# Reading a Nanobody Interface on an AA1-like Protein

A histidine on a surface loop marks the site where this nanobody meets its target, an AA1-like domain-containing protein from Xylariales. Every structure and binding change described here is predicted by a computational model, and none is observed.

Target: MRTSILSAIAALAASAIATPIEARDVYAKWSATDVTTYVSHIIIGAKFRISAPAGYVTGAPAFDVTCDVDLVIRRGIQACTFNGEQAEGSKVEAIYSPEPPITVYHTFGSTKATGTSGSLSYNADFALDVTEVGSA

Starting nanobody: EVQLLESGGGEVQPGGSLRLSCAASGFTFDDYLESWYRQAPGKQREWVSVIDGDGNTFYAESVKGRFTISRDNAKNTLYLQMSSLRAEDTAVYYCARDDFPPGGPVYESWGQGTLVTVKP

Numbering runs sequentially along each chain, with no antibody scheme. That histidine, the target's His41, meets the binder's Tyr37, Asp98 and Trp110. Nearby, the target offers a hydrophobic patch of Ile44, Leu71 and Val72, while its Arg75 forms a salt bridge with the binder's Asp54. The starting design is the first running best.

## D98N and D99K

What happens when two CDR3 aspartates become asparagine and lysine? The pair is expected to reduce affinity greatly. Asp98 hydrogen bonds to the target's Ser40 and His41, and Asp99 to Ser40 through its backbone, but the variant cannot be placed reliably. The shift in charge may disturb this network, though neither mutation is tested alone.

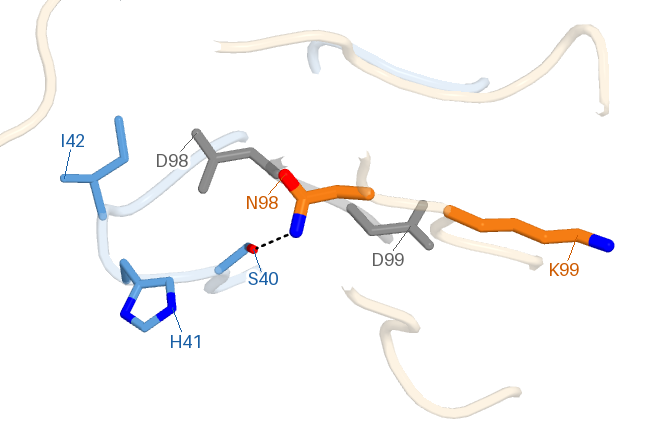
D98N and D99K near the target's Ser40 and His41, with old side chains gray, new ones orange and target residues blue. Throughout, dashed lines are the polar contacts of just the one model drawn; the text counts only contacts that most of the models share.

## V50Y

How does tyrosine fare in place of CDR2's Val50? By the model, this variant is far less likely to bind. Valine only grazes the target's Leu71 and Pro98, and tyrosine yields no dependable complex. A lightly touching residue may still have little room to grow.

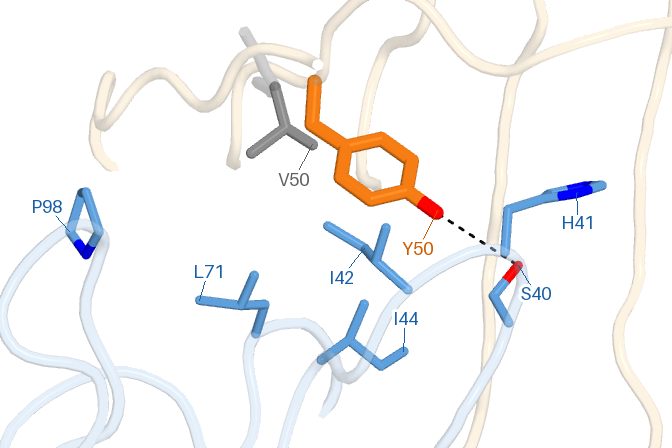
V50Y beside the target's Ile42, Leu71 and Pro98.

## L33N

What if CDR1's Leu33 becomes asparagine? Expected affinity falls sharply. Leucine rests against the target's Ile44, Leu71 and Val72, whereas the variant has no clear binding arrangement. Asparagine is similar in size, but its polar amide probably finds no partner among these hydrocarbon side chains.

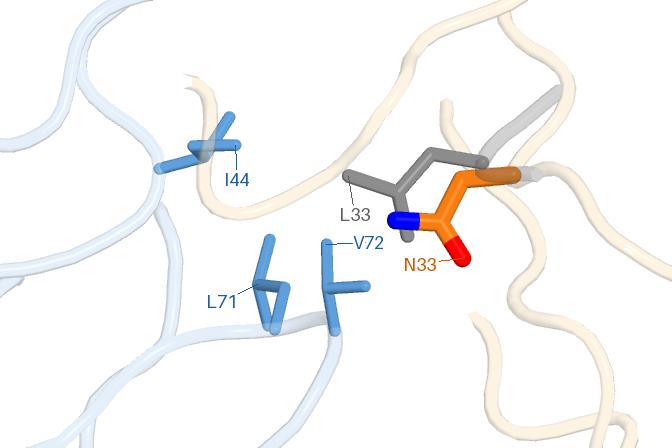
L33N overlaid on the earlier pose, by the target's Ile44, Leu71 and Val72.

## R97Y

What comes of trading CDR3's Arg97 for tyrosine? The mutation is expected to enhance affinity, and it joins the running best. Arginine brushes the target's Ser40 and His41, and tyrosine brushes only His41.

The larger changes lie elsewhere. The binder's Tyr107 now packs against both residues and makes a backbone hydrogen bond to His41, while its Phe100 leaves the target's Ile44. The benefit may therefore be indirect, through the shape of CDR3.

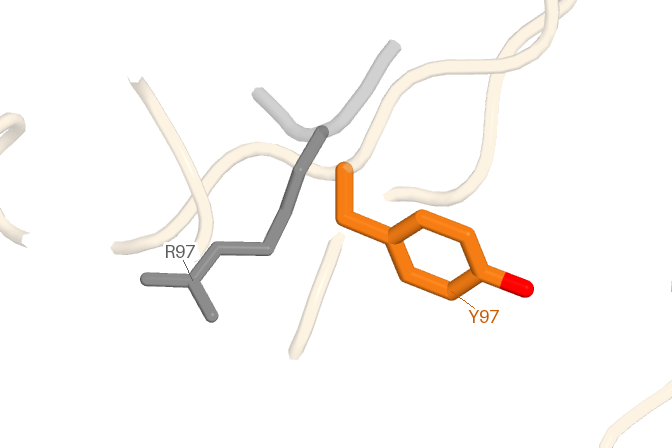
R97Y in the binder, with no target residue near enough to draw.

## Y107H

And if Tyr107, also in CDR3, becomes histidine? Predicted affinity is about unchanged, so tyrosine stays. Histidine preserves the packing on the target's Ser40 and His41 and the backbone bond, and adds a hydrogen bond to Ser40. That bond may merely repay the cost of shedding water.

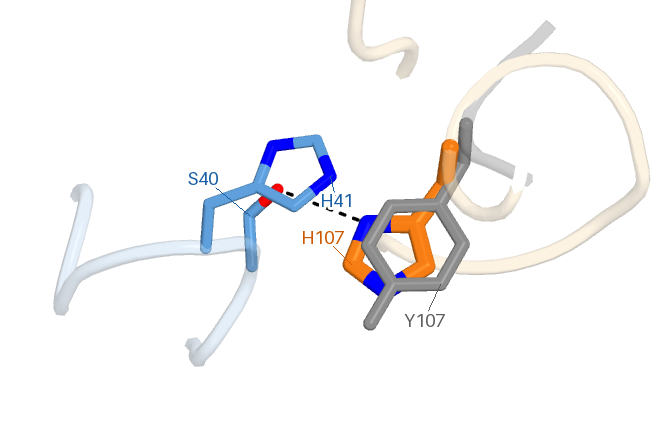
Y107H next to the target's Ser40 and His41.

## D31F

What does phenylalanine do in place of CDR1's Asp31? It makes binding much less likely, by the model. In the running best, Asp31 forms a salt bridge with the target's Arg75. Phenylalanine cannot pair with that charge and finds no lasting contact, and the binder's Tyr107 also loses its packing. Both losses may contribute.

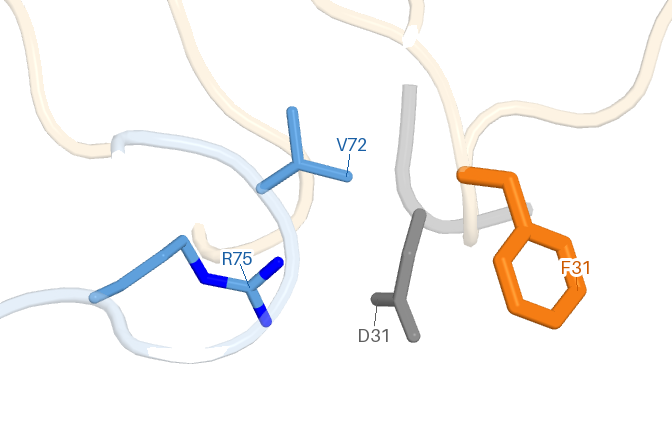
D31F with the target's Val72 and Arg75.

## A96L

Suppose Ala96, at the base of CDR3, grows into leucine: what follows? A large reduction in affinity is expected. Alanine lies just within reach of the target's His41, and with leucine the model settles on no convincing complex. The added bulk plausibly crowds the residues around that histidine.

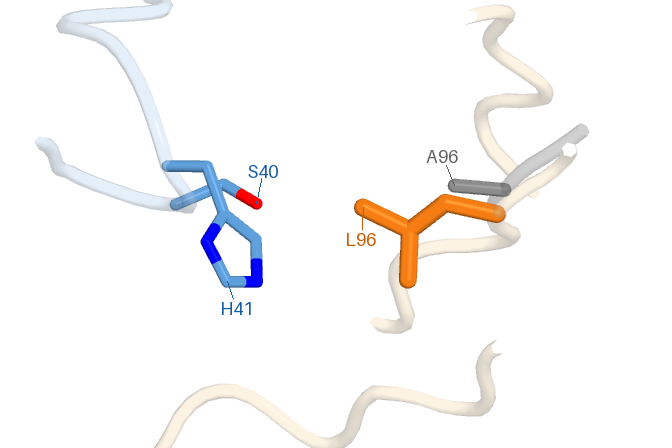
A96L near the target's Ser40 and His41.

## L33Y

How about an aromatic ring at CDR1 position 33? The tyrosine variant is far less likely to bind, by the model. Leucine's fit against the target's Ile44, Leu71 and Val72 gives way to an uncertain placement. Together with L33N, this suggests that the patch prefers a nonpolar side chain of moderate size.

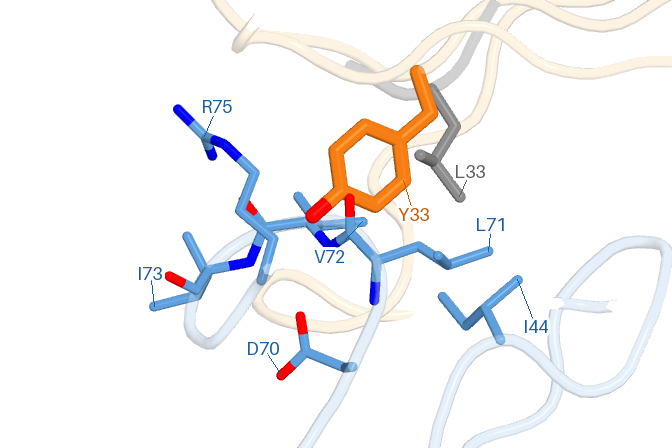
L33Y overlaid on the earlier pose, among the target's Ile44, Leu71 and Val72.

## D52W

What is the effect of tryptophan at CDR2's Asp52? It is expected to reduce affinity severely. Aspartate lies against the target's Arg75, where its negative charge is probably welcome. Tryptophan can stack on arginine, but no trustworthy complex emerges here, perhaps because the ring is too large.

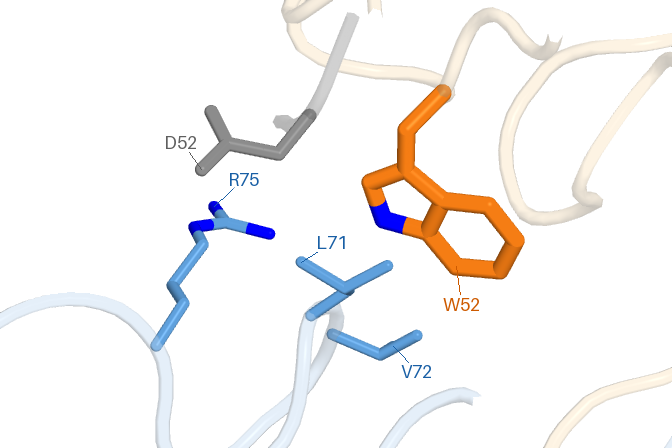
D52W beside the target's Leu71, Val72 and Arg75.

## F100Y and Y107F

What if CDR3 gains a hydroxyl at position 100 and loses one at 107? This variant is more likely to bind, by the model, and both mutations join R97Y in the running best.

Phe100 touches the target's Tyr38, Asp70, Val72, Ile73 and Arg74, while Tyr100 keeps only Tyr38. Phe107 retains tyrosine's packing on the target's Ser40 and His41, along with the backbone bond. These contacts do not explain the gain, and neither mutation can be credited alone.

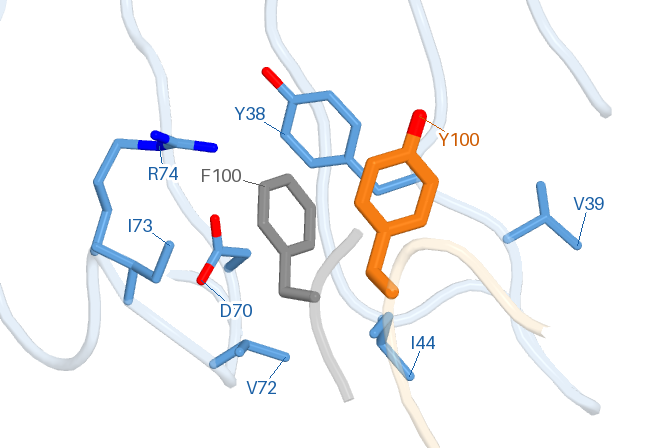
F100Y amid the target's Tyr38, Asp70, Val72, Ile73 and Arg74.

## D98Y and P102L

How does CDR3 respond to tyrosine at 98 and leucine at 102? Expected affinity drops steeply. Asp98 hydrogen bonds to the target's Ser40 and His41, and Pro102 skims its Val39 and Ser40, but the variant's position is unresolved. Lost bonds, a looser loop or both could be responsible.

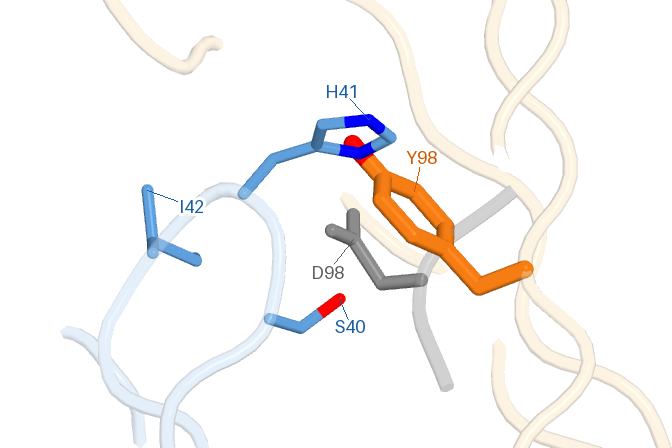
D98Y overlaid on the earlier pose, near the target's Ser40, His41 and Ile42.

## D98I

What about changing Asp98 alone, to isoleucine? Binding becomes far less likely, by the model, and no reliable complex appears. Isoleucine's side chain cannot replace the hydrogen bonds to the target's Ser40 and His41, including the one to the histidine's backbone. Every variant lacking Asp98 fares badly, which points to a need for its carboxylate.

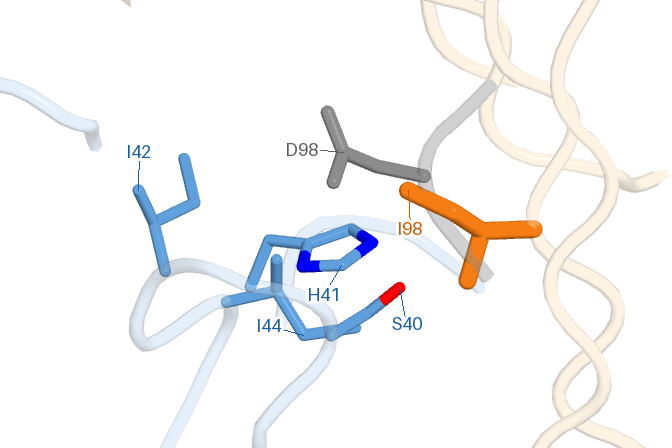
D98I by the target's Ser40, His41, Ile42 and Ile44.

## L33I and Y97N

Where do isoleucine at CDR1 position 33 and asparagine at CDR3 position 97 lead? Together they are expected to reduce affinity greatly. Ile33 keeps the target's Leu71 and Val72 but misses Ile44, while Asn97 retains Tyr97's backbone bond to the target's His41.

The binder's Phe107 also loses its packing. New contacts, from the binder's Asp98 backbone to Ser40 and its Tyr100 to Ile44, apparently do not compensate. Either mutation could be the cause.

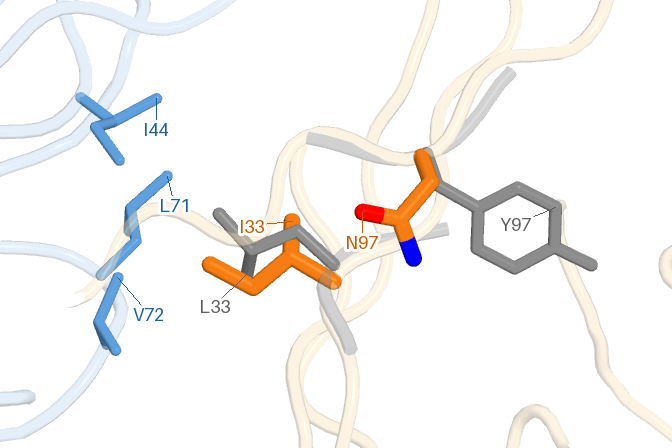
L33I and Y97N, with the target's Ile44, Leu71 and Val72.

## D99S and F107L

What do serine at 99 and leucine at 107 bring to CDR3? The variant is less likely to bind, by the model. Both positions keep their backbone bonds, but Leu107 lacks phenylalanine's packing on the target's Ser40 and His41, and the binder's Tyr97 loses its bond to His41. A flat ring may suit position 107 better, although serine could share the blame.

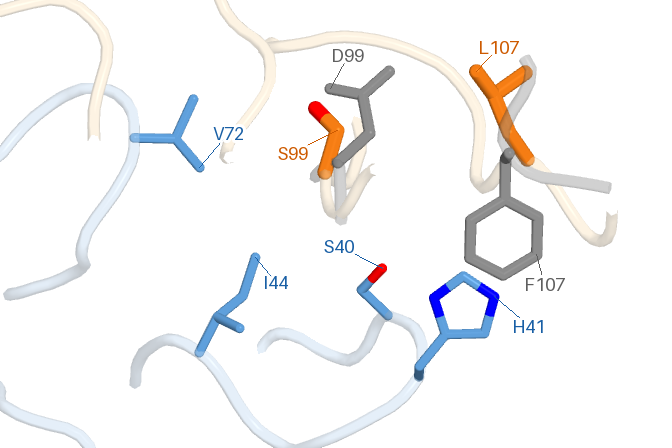
D99S and F107L around the target's Ser40 and His41.

## D52E and D99S

What if that serine is paired instead with glutamate at CDR2 position 52? The combination is expected to reduce affinity by a wide margin. Glu52 stays against the target's Arg75 and even gains a salt bridge. Yet Ser99 now loses the backbone bond to the target's Ser40, and the binder's Tyr97 loses its bond to His41. The longer acid may shift the binder at CDR3's expense, but it is not tested alone.

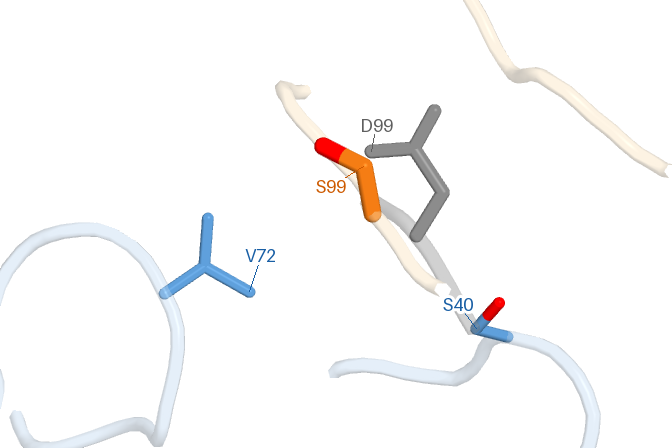
D99S near the target's Ser40 and Val72.

## F58I and P102Y

How do isoleucine at CDR2 position 58 and tyrosine at CDR3 position 102 perform? By the model, they leave the nanobody much less likely to bind. Phe58 covers the target's Leu71, Ser97 and Pro98, while Pro102 hardly reaches the target. The variant has no well-defined placement, possibly owing to the lost ring or an altered CDR3.

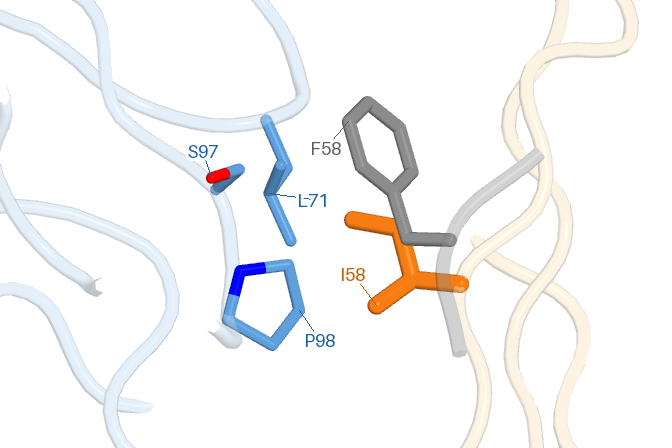
F58I beside the target's Leu71, Ser97 and Pro98.

## F58W

And what of tryptophan alone at position 58? A large loss of affinity is predicted. Tryptophan meets the same target residues as phenylalanine, and the binder's Tyr100 gains the target's Ile44. However, the framework's Trp47 and Glu61 lose contacts with the target's Glu99, and the binder's Phe107 leaves Ser40. The larger ring may tilt the interface.

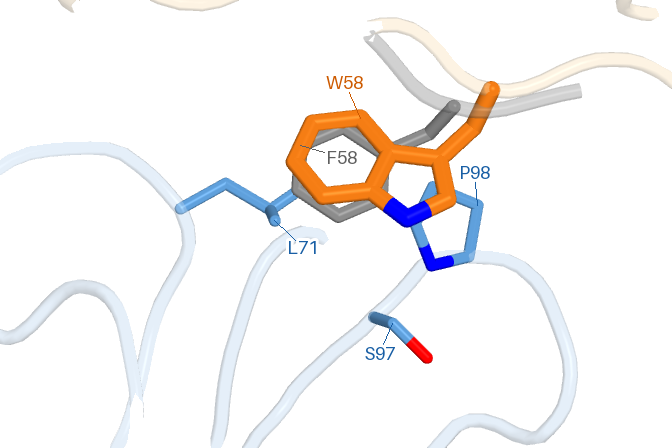
F58W with the target's Leu71, Ser97 and Pro98.

## The design with R97Y, F100Y and Y107F

The overall best carries these three mutations and, by the model, is far more likely to bind than the start, with a confidently predicted interface.

Final nanobody: EVQLLESGGGEVQPGGSLRLSCAASGFTFDDYLESWYRQAPGKQREWVSVIDGDGNTFYAESVKGRFTISRDNAKNTLYLQMSSLRAEDTAVYYCAYDDYPPGGPVFESWGQGTLVTVKP

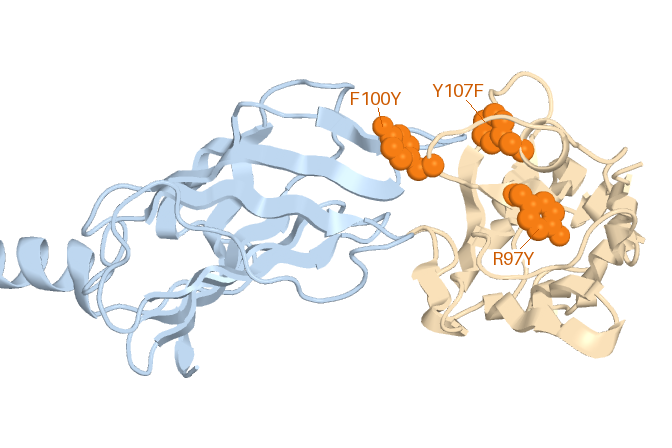
The final complex, with the target pale blue, the binder pale orange and the mutated side chains as orange spheres.

What does this target want? Around its Ser40 and His41, the predictions favor a binder with Asp98 for hydrogen bonds, a ring at 107, and backbone bonds from 97, 99 and 107, supported by the framework's Tyr37 and Trp110. They prefer tyrosine to arginine at 97, and favor Tyr100 and Phe107 as a pair.

For the target's hydrophobic surfaces, they favor the binder's Leu33 and Phe58, and near its Arg75, the aspartates at 31, 52 and 54. They argue against extra bulk at binder positions 50, 58 and 96, against polar replacements at 33, and against gaining a local contact at the cost of the hold on the target's histidine loop.